User: The target is L-rhamnose mutarotase from Pseudomonadota, possibly just one domain. Where does this antibody Fv meet it?

Target: MKTFVRILDLKDDDRLIEEYKRHHKAVWPQVIQSLRKTGVIDMNIYAFGNRLVMLLATEDEYQPEDAFQQYLSFDPACVEWEEKMGQYQQPVPGAPPGAKWVSMECCFSLSDYQ

Starting Fv: VH: QVQLVQSGAEVKKPGSSVKVSCKASGGSSFGGLFIISWVRQAPGQGLEWMGGILPILDVKNYAQKFQGRVTITADESTSTAYMELSSLRSEDTAVYYCARHEFGGWMDVWGQGTTVTVSS VL: DIQMTQSPSSVSTSVGDRVTITCRASQDILIFLAWYQQKPGKAPKLLIYDASKLQSGVPSRFSGSGSGTDFTLTISTLQPEDFATYYCQQKYDLPPTFGGGTKVDIK

Advisor: The site is mostly helical, spanning target residues from R15 to H23 and from F68 to Y88, plus K11 in a loop. All structures and binding effects are computed, with a model scoring the interface, rather than measured. Numbering is sequential along each chain; antibody residues are marked heavy or light, and unmarked ones are the target's.

User: What do heavy L33V, heavy E102T and light Y92R do?

Advisor: This candidate underperforms the start in silico. Light R92 forms a salt bridge with E19 but loses the tyrosine's backbone hydrogen bond to K84. The shorter heavy V33 gives up F68, and heavy T102 only grazes E83.

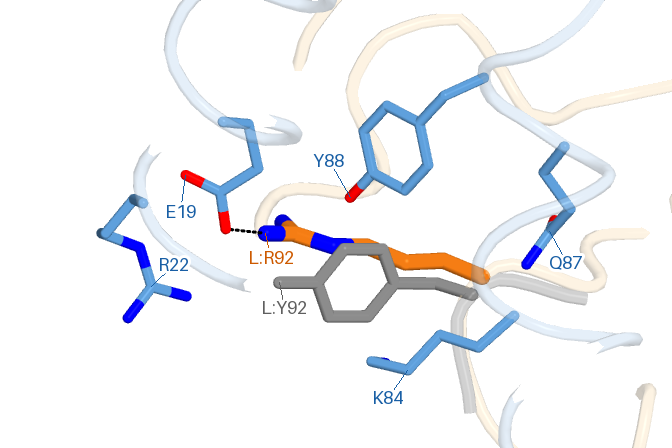
Light Y92R near E19 and K84, with the old side chain gray, the new one orange and target residues blue. Throughout, dashed lines are the polar contacts of just the one model drawn; a bond that most other predictions lack is treated as absent in the text.

User: And heavy L33F, heavy V59L and light F32N?

Advisor: They are predicted to destabilize the complex greatly. No reliable pose emerges, but asparagine probably cannot match the packing of light F32 against L16, Q87 and Y88.

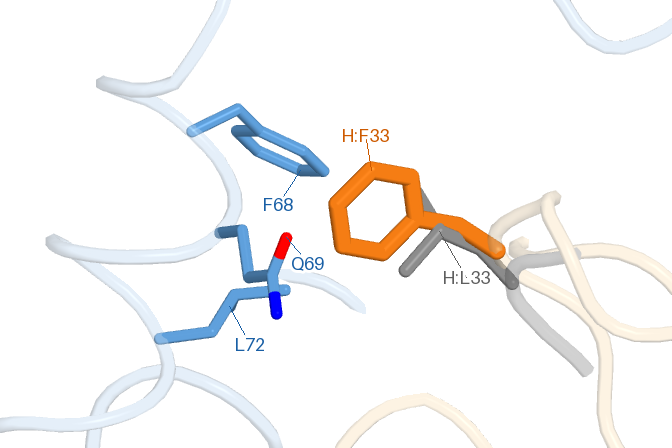
Heavy L33F with F68, Q69 and L72.

User: What about light I31V, light F32R and light D50V?

Advisor: The result is far inferior by the score. Its geometry is uncertain, though the replacements remove both the aromatic ring beside Y88 and the acid that pairs with K11.

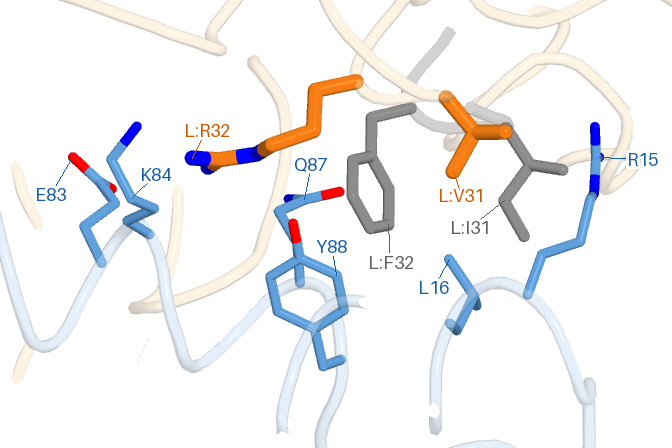
Light F32R and light I31V with L16, Q87 and Y88.

User: How do heavy I56L, light L30F and light D93T fare?

Advisor: The modelled interface deteriorates. Heavy L56 settles against Q69, and light F30 exchanges Y88 for R15. Neutral light T93 loses the salt bridge to K84, which may outweigh the new packing.

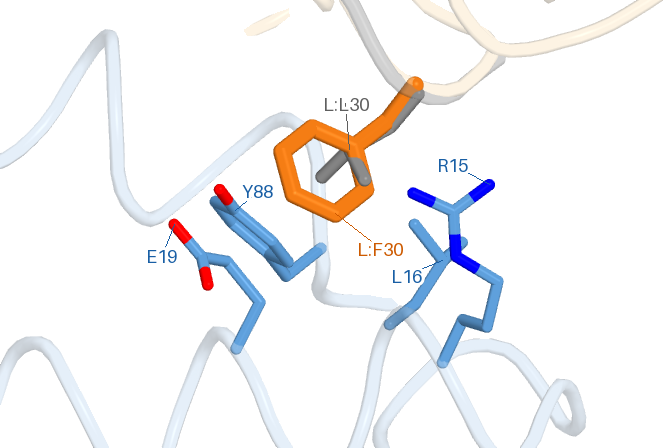
Light L30F among R15, L16, E19 and Y88.

User: Heavy L33I, heavy F103I and light D50M?

Advisor: These underperform in silico. Heavy I33 keeps F68, but heavy I103 retains only E82 and E83, losing the ring's reach to F68, L72 and V79. Light M50 lies against K11 without the former charge pairing.

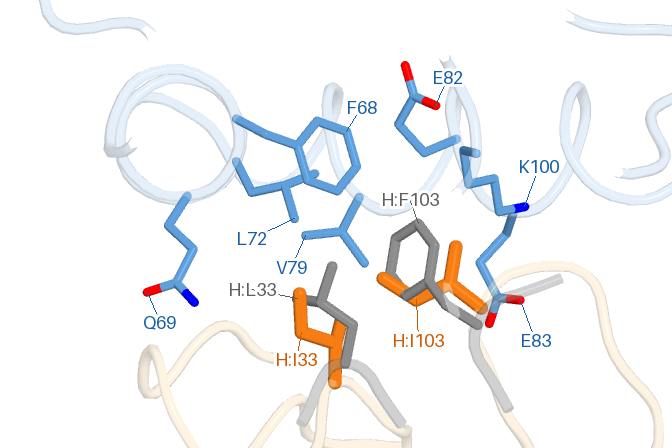
Heavy F103I and heavy L33I with F68, L72, E82 and E83.

User: What happens with heavy K60A, heavy F103L and heavy G104A?

Advisor: The modelled interface improves, making this the running best. Heavy A104 keeps the backbone hydrogen bond to E83 and adds packing on E83 and G86, so its methyl may fill a small gap. Heavy L103 holds just F68 and E83, heavy L33 gains L72, and heavy A60 brushes P76. No replacement can take sole credit.

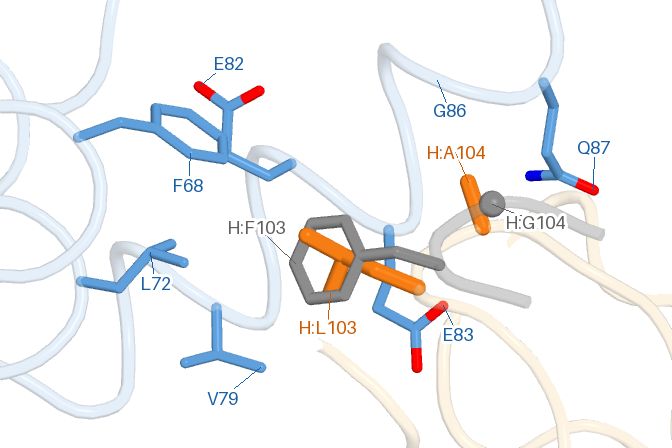
Heavy F103L and heavy G104A with F68, E83 and G86.

User: From there, heavy A60K, heavy A104R and light L30F?

Advisor: This candidate heavily underperforms the running best in silico. Heavy R104 reaches K100 but loses both the hydrogen bond and the packing with E83, suggesting that arginine is too large here. Light F30 again leaves Y88, while heavy K60 hardly meets P76.

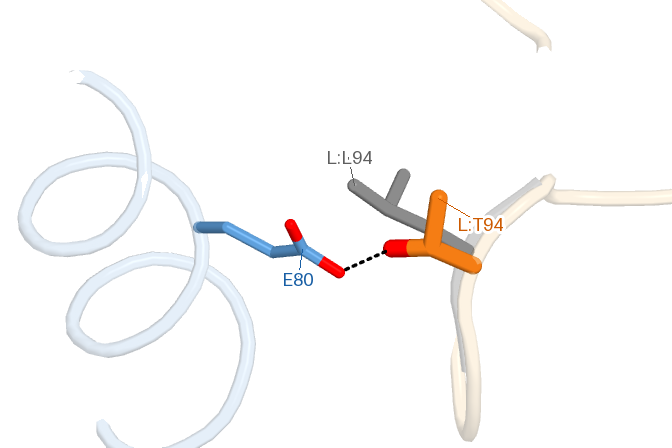
User: Before that candidate's structure, what about heavy F34K, heavy I56S and light L94T?

Advisor: They leave the score about level with the running best. Light T94 adds a hydrogen bond to E80 while preserving the leucine's packing, and heavy L54 gains V79. Neither heavy K34 nor heavy S56 holds the target steadily.

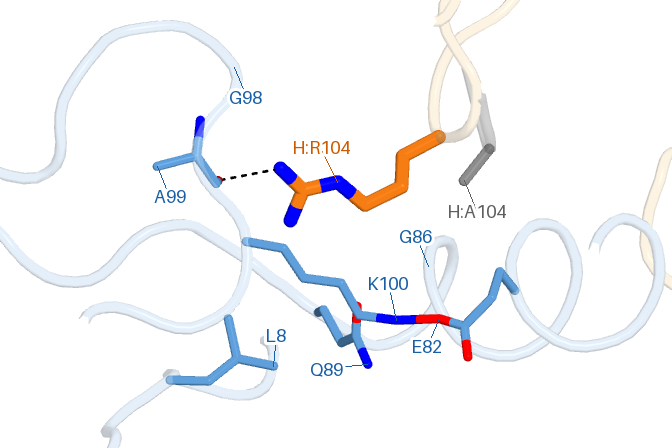
Heavy A104R with G86 and K100.

User: What of heavy L33V, heavy L103F and light L30Y?

Advisor: They are predicted to destabilize the complex. Heavy V33 loses F68, Q69 and L72, probably for lack of reach, and heavy F103 trades F68 for L72. Light Y30 hydrogen-bonds to E19 but gives up Y88.

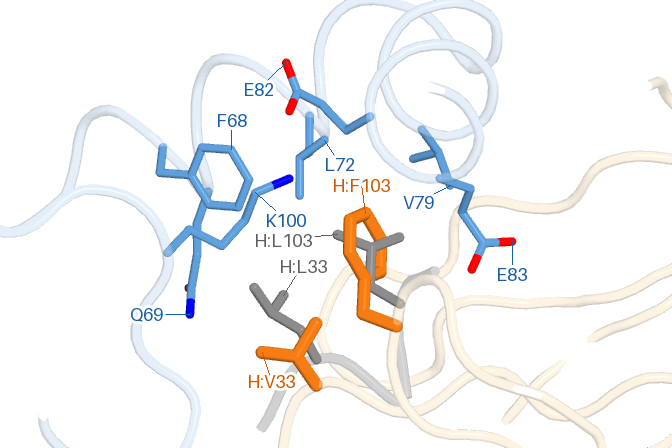
Heavy L103F and heavy L33V with F68, Q69, L72 and E83.

User: And heavy S28D, heavy P55A and light L94T?

Advisor: This candidate is superior by the score and becomes the running best. The hydroxyl of light T94 adds a hydrogen bond to E80, and heavy L54 picks up L72. Heavy positions 28 and 55 lack steady contacts before and after. Since light L94T also appears in a level candidate, indirect effects on the heavy loops may contribute.

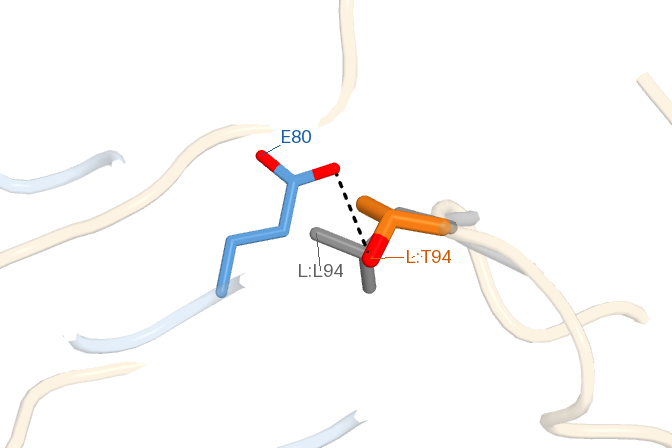
Light L94T beside E80.

User: How about heavy I56S, heavy L103I and heavy G105K?

Advisor: They outperform the running best in silico and are carried forward. Heavy I103 releases F68 but keeps E82 and E83, heavy S56 leaves Q69, and heavy K105 only skims E83. Nearby, heavy A104 gains Q87, light K91 trades packing on Q87 for a salt bridge with E83, and heavy L33 loses Q69. The benefit may come from this rearrangement, since heavy I103 also occurs in a losing candidate.

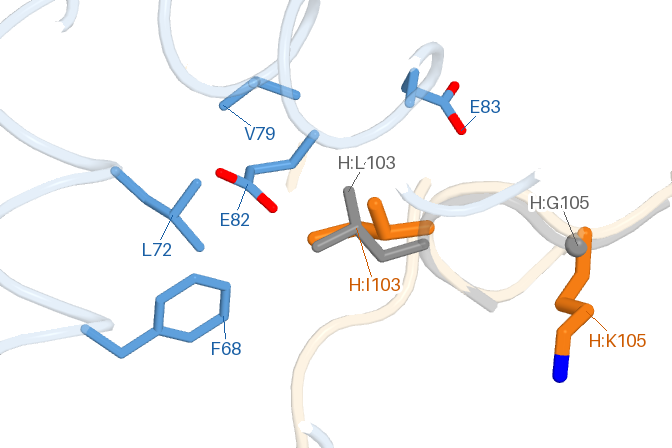
Heavy L103I and heavy G105K with F68, E82 and E83.

User: Light D28G, light F32I and light Y92N?

Advisor: The modelled interface deteriorates sharply. Light G28 loses the R15 salt bridge, light I32 loses L16 and Y88, and light N92 loses the E19 hydrogen bond. Together they probably loosen the hold on the helix carrying L16.

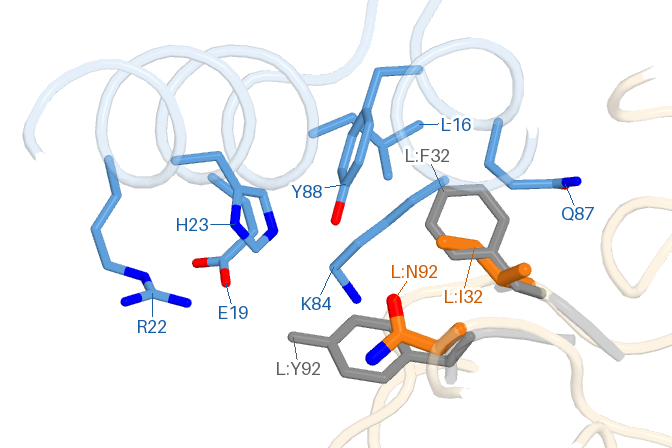
Light Y92N and light F32I with L16, E19, Q87 and Y88.

User: What comes of heavy L54F, light I31L and light T94R?

Advisor: By the score, they are far inferior. Heavy F54 adds V79, light L31 keeps L16, and light R94 pairs with E80. Heavy L33 loses L72 and heavy A104 loses Q87, but the contacts do not readily explain so large a drop.

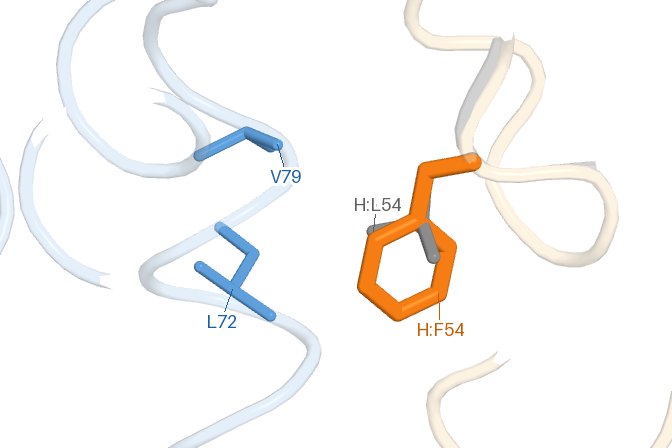
Heavy L54F with L72 and V79.

User: And heavy H101Y, heavy I103F and light F32R?

Advisor: Strong destabilization of the complex is predicted, with no trustworthy pose. Larger rings might crowd E83, and arginine again displaces the light F32 ring from its place against L16 and Y88.

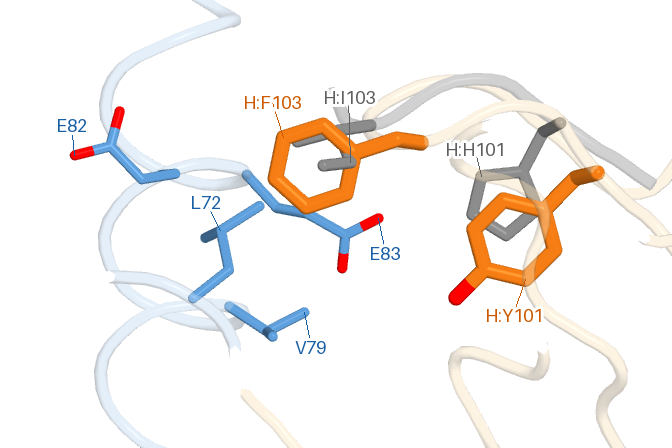
Heavy I103F and heavy H101Y with V79, E82 and E83.

User: What about heavy S29G, heavy F34K and heavy H101K?

Advisor: The score is essentially unchanged, so the running best stays. Heavy K101 gains a salt bridge to E83 as light K91 loses its own, so one lysine may simply substitute for the other. Heavy G29 and heavy K34 make no lasting contact.

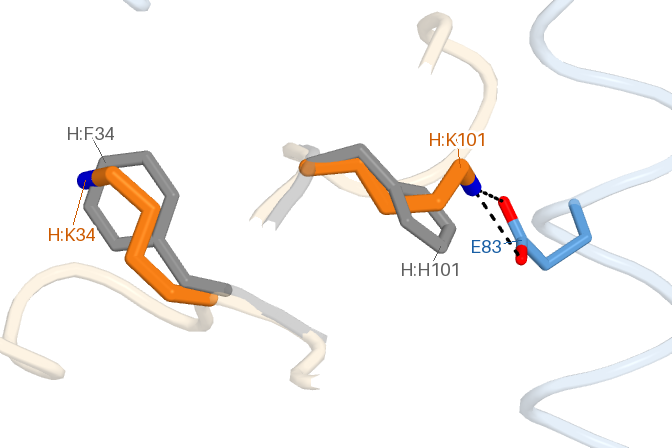
Heavy H101K and heavy F34K, shown with E83.

User: Light F32S, light K91R and light T94L?

Advisor: This candidate underperforms by a wide margin in silico. Small, polar light S32 abandons L16 and Y88 and scarcely reaches Q87. Light R91 hydrogen-bonds to the E83 backbone in place of the salt bridge and the bond to Q87. Light L94 still rests on E80.

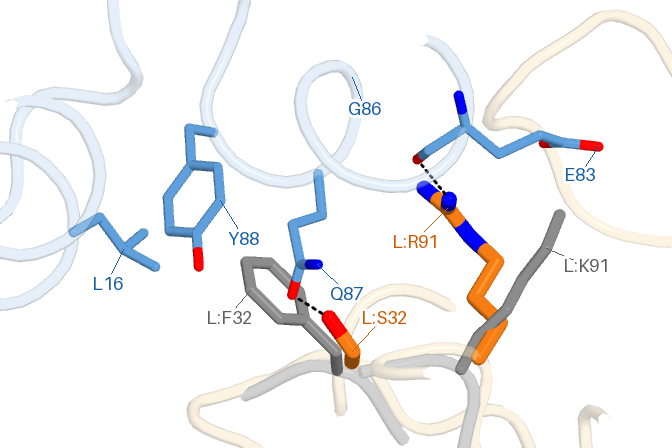
Light K91R and light F32S with L16, E83, Q87 and Y88.

User: How do heavy L54F, heavy I103V and light F32T fare?

Advisor: The modelled interface deteriorates severely. The new contacts cannot be placed reliably, but the smaller heavy V103 and light T32 plausibly cover less of the surfaces around E83 and Y88.

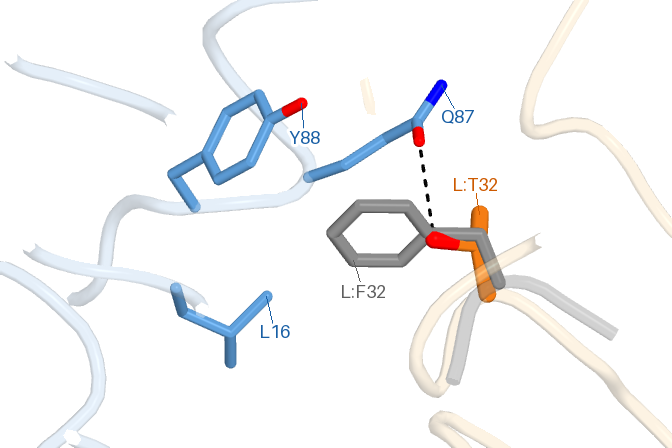
Light F32T with L16, Q87 and Y88.

User: Which design is best overall?

Advisor: It carries heavy S28D, P55A, I56S, K60A, F103I, G104A and G105K, plus light L94T, and is far superior to the start by the score.

Final Fv: VH: QVQLVQSGAEVKKPGSSVKVSCKASGGDSFGGLFIISWVRQAPGQGLEWMGGILASLDVANYAQKFQGRVTITADESTSTAYMELSSLRSEDTAVYYCARHEIAKWMDVWGQGTTVTVSS VL: DIQMTQSPSSVSTSVGDRVTITCRASQDILIFLAWYQQKPGKAPKLLIYDASKLQSGVPSRFSGSGSGTDFTLTISTLQPEDFATYYCQQKYDTPPTFGGGTKVDIK

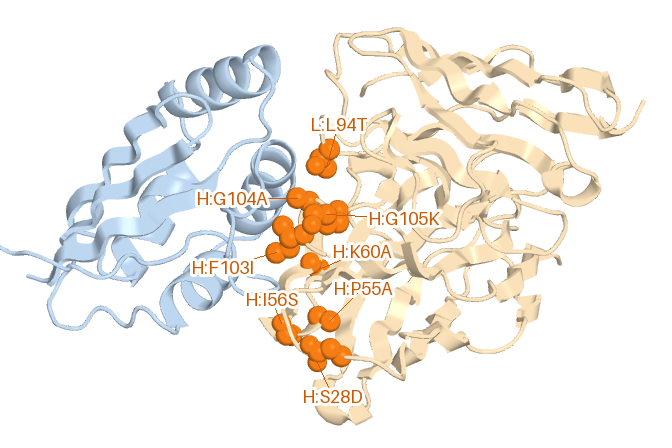
The final complex, with the target pale blue, the antibody pale orange and side chains that differ from the start as orange spheres.

User: What does this target want from a binder?

Advisor: The predictions favor an aromatic light F32 against L16, Q87 and Y88, flanked by aliphatic light L30 and light I31. Around them, charges are matched: light D28 with R15, light D50 with K11, light D93 with K84 and light K91 with E83. Light Y92 hydrogen-bonds to E19 and K84, and light T94 rests on E80.

On the heavy chain, they favor aliphatic side chains: heavy L33, L54, L57 and V59 cover the patch from F68 to V79, while heavy I35, heavy I103 and a small heavy A104 surround E83.

They disfavor replacing light F32, since every candidate that does so falls far behind. Removing the paired light-chain acids, shortening heavy L33 to valine, or adding bulk at light 30, heavy 54 or heavy 104 also accompanies poorer predictions. Because the replacements come in groups, each preference remains an inference.